Engineer: The target is protein canopy homolog 2 isoform X4 from Myxocyprinus asiaticus.

Target sequence: MNRTPSCRALVDEMEWAISQIDPKKIIQTGSFRINPDGSQSVREVPFARSEGHLLELMEEVCEKMKDYGERVDPTTNRKTYVRHTSRDGTAMDLSDVAFDSRVNSSLKFACETIVEQHEDEIIEFFAHETDNVKDKLCSKRTADENTLRDHEEGLHQDVD

Starting minibinder: MEQTREEAFRELRAFLERFRRAVEEAEENPDEDEEEQLQRILDRGIAFKNQVLVFKRKLRKLRR

Analyst: All structures and outcomes here come from computational predictions of the binding interface, not from measurements.

Engineer: True or false: p.Glu11Asp/p.Arg57Tyr makes the minibinder a weaker binder of the target.

Analyst: False; predicted binding barely shifts. On binder helix 2, Arg57 forms salt bridges with target Glu51, Glu119 and Asp120. Tyrosine gives these up, but lies against target Glu51, Leu55, Glu119 and Ile123 and hydrogen-bonds to Asp120, which may compensate. On helix 1, Asp11 gains a hydrogen bond to target Ser31. The starting design remains the running best.

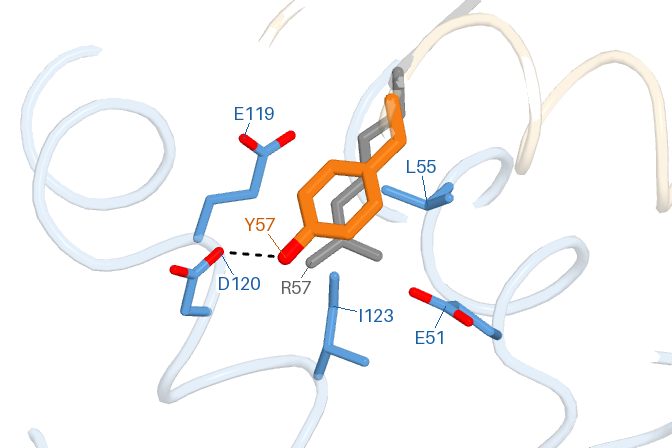
Binder edit p.Arg57Tyr, with the old side chain gray, the new one orange, and target Glu51, Leu55, Glu119, Asp120 and Ile123 blue. Dashes in these pictures mark polar contacts in a single prediction; the text counts only contacts that most of the models share.

Engineer: How would p.Glu11Asp/p.Asn50Leu change the interaction with the target?

Analyst: It is predicted to strengthen it, and both edits enter the running best. On binder helix 2, Asn50 touches target Ile27 and Gly52, whereas leucine meets Phe47, Gly52, His53 and Glu56. A nonpolar side chain plausibly suits the aromatic ring and exposed glycine there. Binder Asp11 has no stable contact, so leucine is the likelier contributor, though this round cannot separate them.

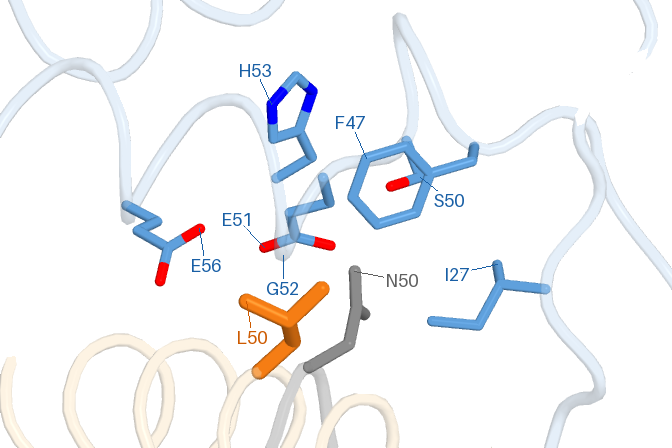
Binder edit p.Asn50Leu among target Ile27, Phe47, Gly52, His53 and Glu56.

Engineer: Would p.Ala14Gln/p.Arg44Thr/p.Arg60His disrupt binding to the target?

Analyst: Yes, modelled binding weakens, so the edits are dropped. Gln14 on binder helix 1 reaches target Phe32, where alanine has no lasting contact. On helix 2, however, Thr44 loses arginine's faint touch on target Gln28, and His60 loses the salt bridge to target Glu119. The losses may outweigh the gain, but no single edit can be blamed.

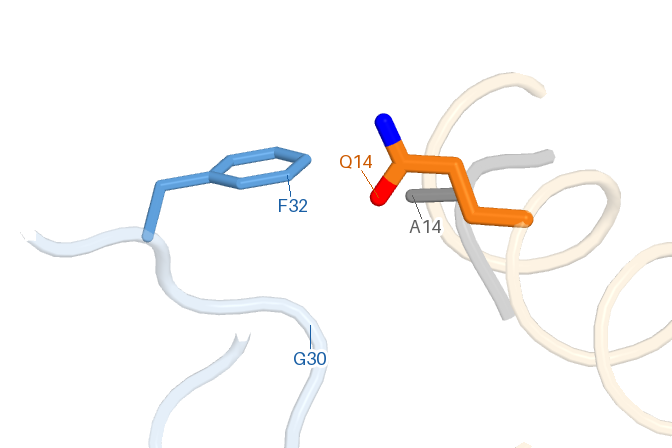
Binder edit p.Ala14Gln beside target Gly30 and Phe32.

Engineer: True or false: p.Phe15Leu/p.Arg57Phe weakens binding.

Analyst: True, it is predicted to weaken, and the running best stands. Leu15 on binder helix 1 still covers target Thr29 and Gly30 and adds Gln28. Binder Phe57 keeps arginine's neighbours but none of its salt bridges, and binder Lys61 loses its bridge to target Asp120. Lacking tyrosine's hydroxyl, the ring may leave this acidic patch short of polar partners.

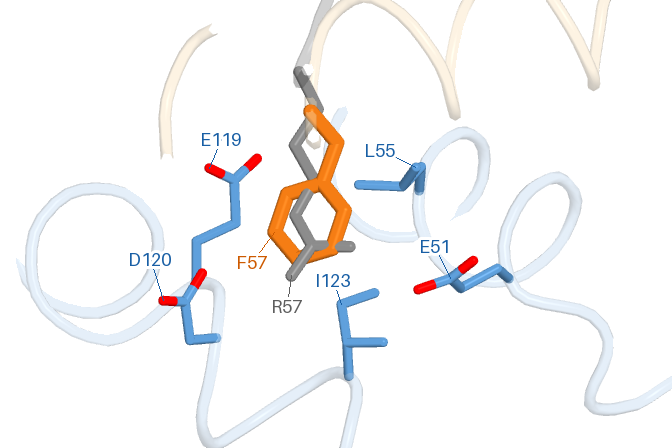
Binder edit p.Arg57Phe with target Glu51, Leu55, Glu119, Asp120 and Ile123.

Engineer: How would p.Ala14Thr/p.Val54Trp change the interaction?

Analyst: It is expected to weaken it greatly, and neither edit stays. In the running best, binder Ala14 has no regular partner, and Val54 on helix 2 rests against target Glu51. The edited binder cannot be placed reliably, so there are no new contacts to interpret. Tryptophan may simply be too bulky so close to the target helix.

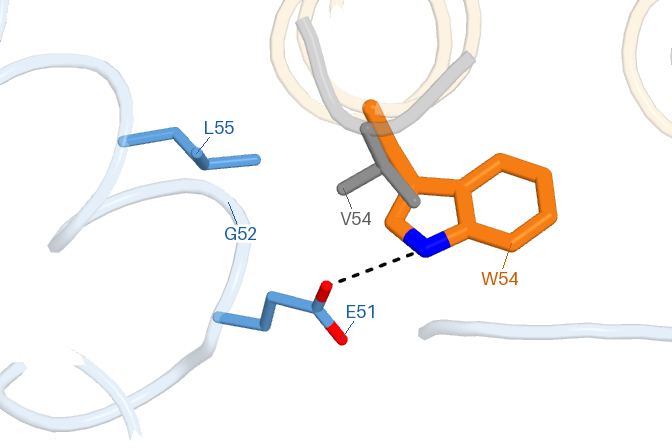
Binder edit p.Val54Trp near target Glu51, Gly52 and Leu55.

Engineer: Would p.Arg18Ile/p.Arg60Asn disrupt binding?

Analyst: No, computed binding looks undisturbed, and the running best is unchanged. On binder helix 1, Arg18 hydrogen-bonds to target Gln28 and the Thr29 backbone; isoleucine only nestles against Gln28, Gly30 and Val42. Binder Asn60 loses the salt bridge to target Glu119. Neither arginine seems indispensable, although one edit could be offsetting the other.

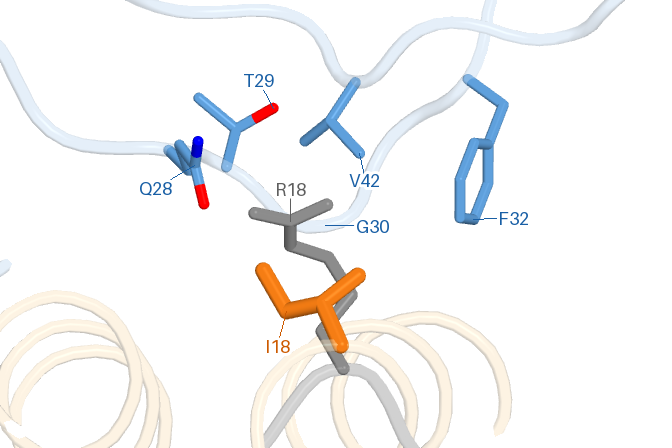
Binder edit p.Arg18Ile with target Gln28, Thr29, Gly30 and Val42.

Engineer: True or false: p.Ala14Ile/p.Arg60Ala gives a weaker binder.

Analyst: True, predicted binding falls, so both are set aside. Binder Ile14 gains contact with target Phe32, while Ala60 gives up the bridge to target Glu119. That bridge also disappears in the previous round without a net cost, so its loss alone does not explain the result. Merely reaching target Phe32 evidently does not guarantee a gain.

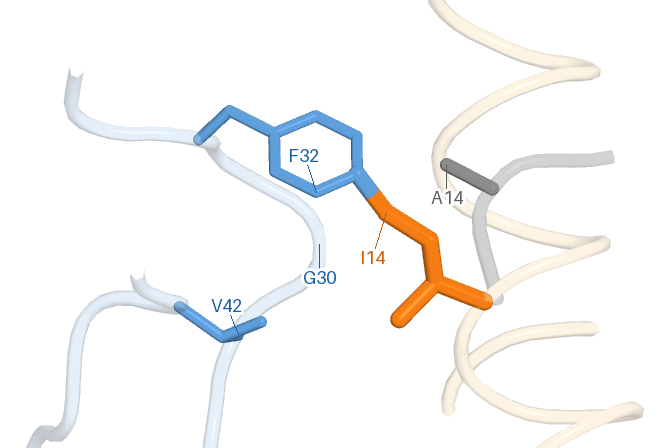
Binder edit p.Ala14Ile near target Gly30, Phe32 and Val42.

Engineer: What would p.Ala47Val/p.Leu53Trp do to the interaction?

Analyst: It would weaken it, by prediction, so these helix 2 edits are dropped. Binder Ala47 sits against target Ile27, whereas valine only grazes Gln28. Trp53 meets the same target residues as leucine: Leu55, Glu56 and Glu59. Binder Phe15 also loses target Thr29 and Gly30, suggesting that the added bulk shifts how the binder sits.

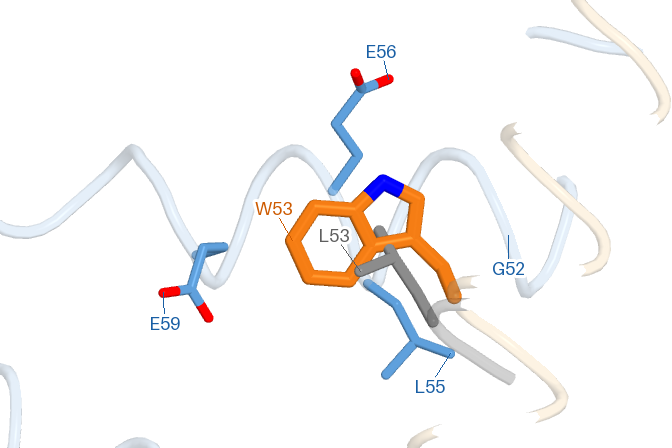
Binder edit p.Leu53Trp with target Gly52, Leu55, Glu56 and Glu59.

Engineer: Would p.Arg18Trp/p.Leu50Ile disrupt binding?

Analyst: Yes, modelled binding suffers, and the running best holds. Binder Trp18 touches target Gln28 and Phe32 but loses arginine's hydrogen bonds. Binder Ile50 keeps target Phe47 and Gly52 while trading His53 and Glu56 for Ile27. Branching nearer the backbone may fit this spot less well, though either edit could carry the cost.

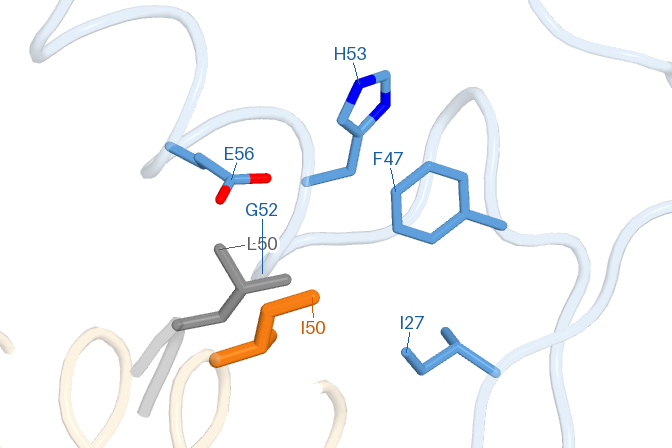
Binder edit p.Leu50Ile among target Ile27, Phe47, Gly52, His53 and Glu56.

Engineer: True or false: p.Ala14Phe/p.Val54Ile weakens the binder's hold.

Analyst: False, it is predicted to bind more strongly, and both edits join the running best. Unlike alanine, binder Phe14 spans target Phe32, Gln40 and Val42, plausibly burying more of these strands. Binder Ile54 keeps target Glu51 and adds Gly52. Elsewhere, binder Phe15 gains target Ser31 and Val42, and binder Ala47 gains a backbone hydrogen bond to target Thr29. The credit belongs to the pair.

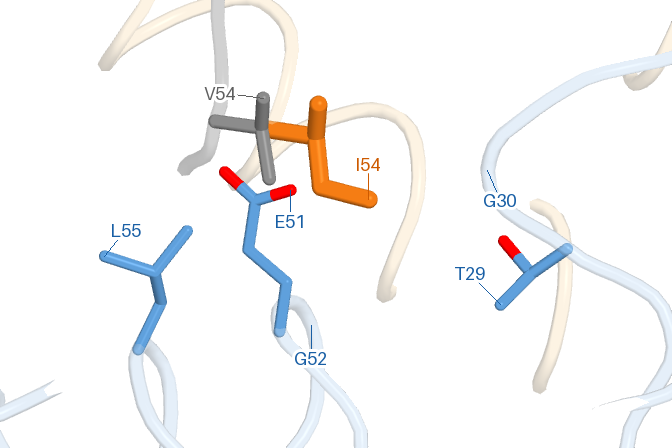
Binder edit p.Val54Ile near target Thr29, Gly30, Glu51, Gly52 and Leu55.

Engineer: How would p.Val23Ile/p.Ile46Leu/p.Arg57Tyr change the interaction?

Analyst: It is expected to strengthen it, and all three are carried forward. Leu46 on binder helix 2 keeps target Ile27 and adds Phe47, extending the nonpolar contact. Tyr57 again replaces salt bridges with ring packing and a hydrogen bond to target Asp120. Position 23 on helix 1 stays out of contact. Tyrosine brings no net gain in the first round's pairing, so the benefit may depend on the accompanying edits or the changed background.

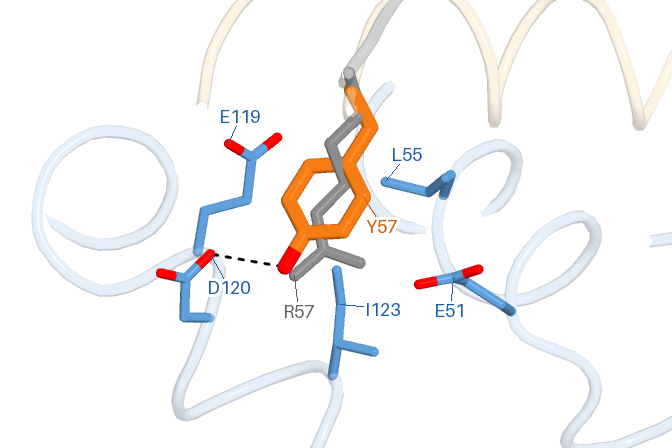
Binder edit p.Arg57Tyr among target Glu51, Leu55, Glu119, Asp120 and Ile123.

Engineer: Would p.Arg18Ser/p.Tyr57Asn disrupt binding?

Analyst: Yes, computed binding weakens, and neither is kept. Binder Ser18 only brushes target Gln28, losing the hydrogen bond there and the contact with Val42. Binder Asn57 retains target Leu55 but lets go of Glu51, Glu119, Asp120 and Ile123. Both side chains are probably too short to cover their patches.

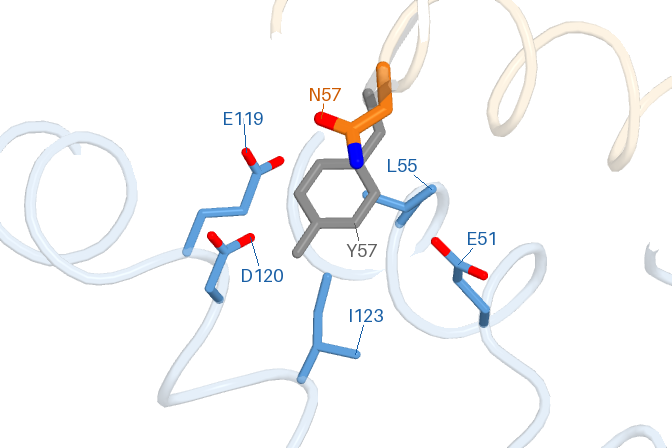
Binder edit p.Tyr57Asn with target Glu51, Leu55, Glu119, Asp120 and Ile123.

Engineer: True or false: p.Leu50Ile/p.Tyr57Pro makes a weaker binder.

Analyst: True, predicted binding is far weaker, and the running best stays. No dependable bound arrangement emerges, so the fate of binder Leu50's and Tyr57's contacts is unknown. Proline lacks a backbone hydrogen-bond donor and may distort helix 2, which carries much of the interface. Isoleucine may add to the damage.

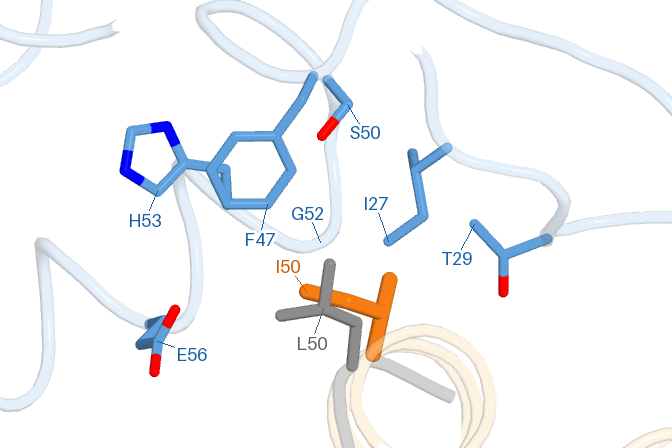
Binder edit p.Leu50Ile near target Ile27, Phe47, Gly52 and His53.

Engineer: How would p.Phe15Gln/p.Arg21Glu/p.Lys56Arg affect the interaction?

Analyst: It likely wouldn't change it, by prediction, so none is adopted. Binder Gln15 covers less of the target than phenylalanine, but keeps target Thr29 and hydrogen-bonds to the Gly30 backbone, perhaps an even trade. Arg56 on binder helix 2 preserves lysine's salt bridge to target Glu59. Position 21 on helix 1 has no persistent contact either way.

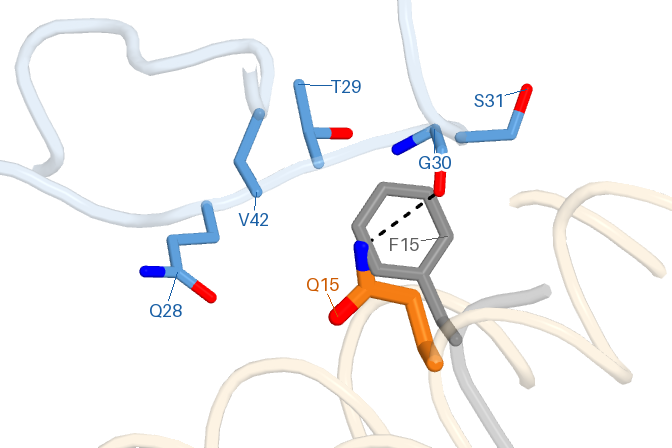
Binder edit p.Phe15Gln beside target Thr29, Gly30, Ser31 and Val42.

Engineer: Would p.Leu42Ala/p.Lys56Arg disrupt binding?

Analyst: No, modelled binding looks much the same, and the running best remains. Neither leucine nor alanine at position 42 of binder helix 2 engages the target. Binder Arg56 again pairs with target Glu59, suggesting that either positive side chain serves.

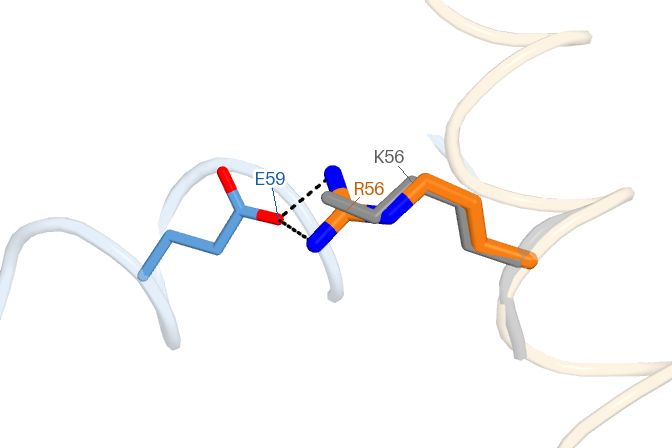
Binder edit p.Lys56Arg beside target Glu59.

Engineer: True or false: p.Arg21Glu/p.Ile41Val weakens binding.

Analyst: False; predicted binding hardly moves, and the edits are left out. Binder positions 21 on helix 1 and 41 on helix 2 make no sustained target contact before or after, which may be why even a charge reversal is tolerated.

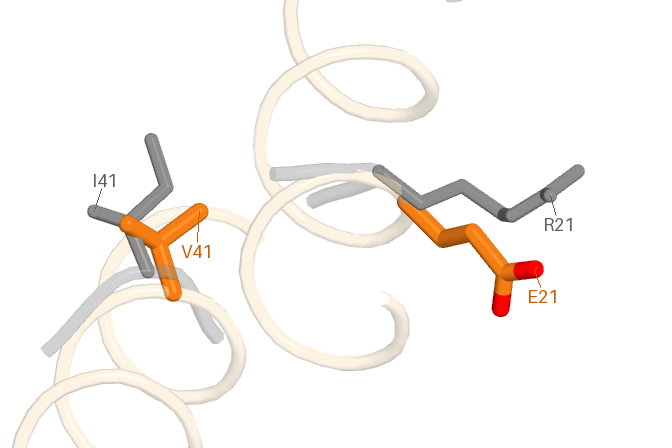
Binder edits p.Arg21Glu/p.Ile41Val, with no target residue near enough to draw.

Engineer: How would p.Met1Pro/p.Lys56Arg change the interaction?

Analyst: Little change is expected, so the running best stands. Binder position 1 lies in the terminal loop, where neither residue holds the target and proline has no helix to interrupt. Binder Arg56 simply maintains the bridge to target Glu59.

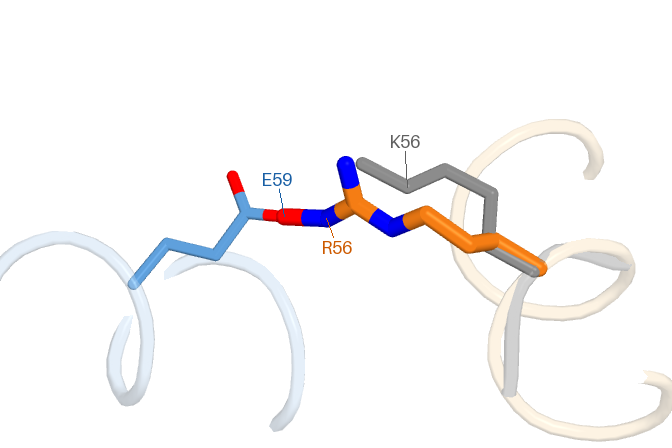
Binder edit p.Lys56Arg with target Glu59.

Engineer: Would p.Leu46Met/p.Leu50Gln disrupt binding?

Analyst: Yes, predicted binding drops sharply, and both are discarded. Binder Met46 loses target Phe47 and only skims Ile27. Binder Gln50 keeps target Phe47 and Gly52, adds Ile27 and hydrogen-bonds to Ser50. That bond may not repay the cost of burying a polar amide beside nonpolar residues while the neighbouring packing loosens.

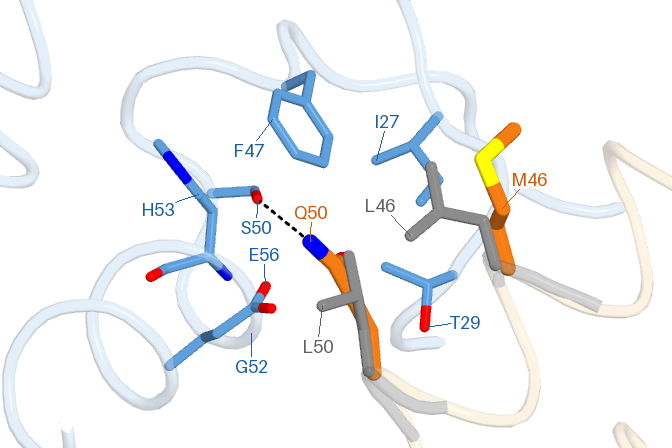
Binder edits p.Leu46Met/p.Leu50Gln among target Ile27, Phe47, Ser50 and Gly52.

Engineer: Which design is best overall?

Analyst: The one carrying p.Glu11Asp/p.Ala14Phe/p.Val23Ile/p.Ile46Leu/p.Asn50Leu/p.Val54Ile/p.Arg57Tyr. It is predicted to bind far better than the start, with a confidently modelled interface.

Final sequence: MEQTREEAFRDLRFFLERFRRAIEEAEENPDEDEEEQLQRILDRGLAFKLQVLIFKYKLRKLRR

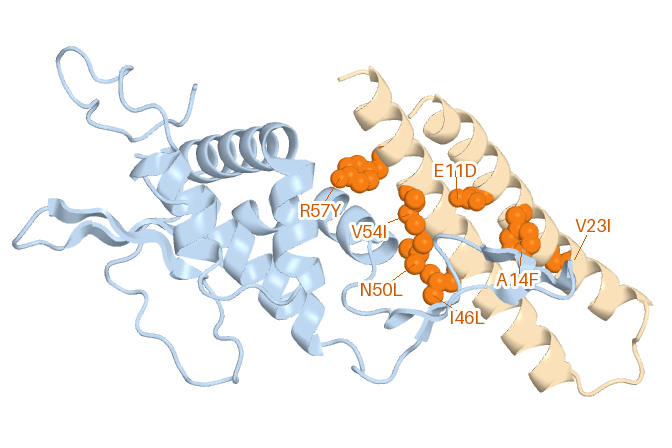
The final complex, with the target pale blue, the binder pale orange and side chains that differ from the start as orange spheres.

Engineer: What does this target want from a binder?

Analyst: The predictions favor a nonpolar face on binder helix 2: leucines at 46 and 50 around target Ile27, Phe47 and Gly52, a small Ala47, and medium-sized Leu53 and Ile54. Binder position 57 suits tyrosine or arginine, which both cover target Leu55 and Ile123 while offering Asp120 a polar partner. On helix 1, they favor Phe14 across target Phe32, Gln40 and Val42, while binder positions 15 and 18 tolerate some exchange between packing and hydrogen bonding. Positive binder residues at 49, 56, 60 and 64 complement target Glu56, Glu59, Glu119 and Asp120.

They disfavor proline within helix 2, tryptophan at binder positions 53 or 54, glutamine or isoleucine at 50, and a short or purely nonpolar side chain at 57. Because the edits come in combinations, each of these preferences is an inference.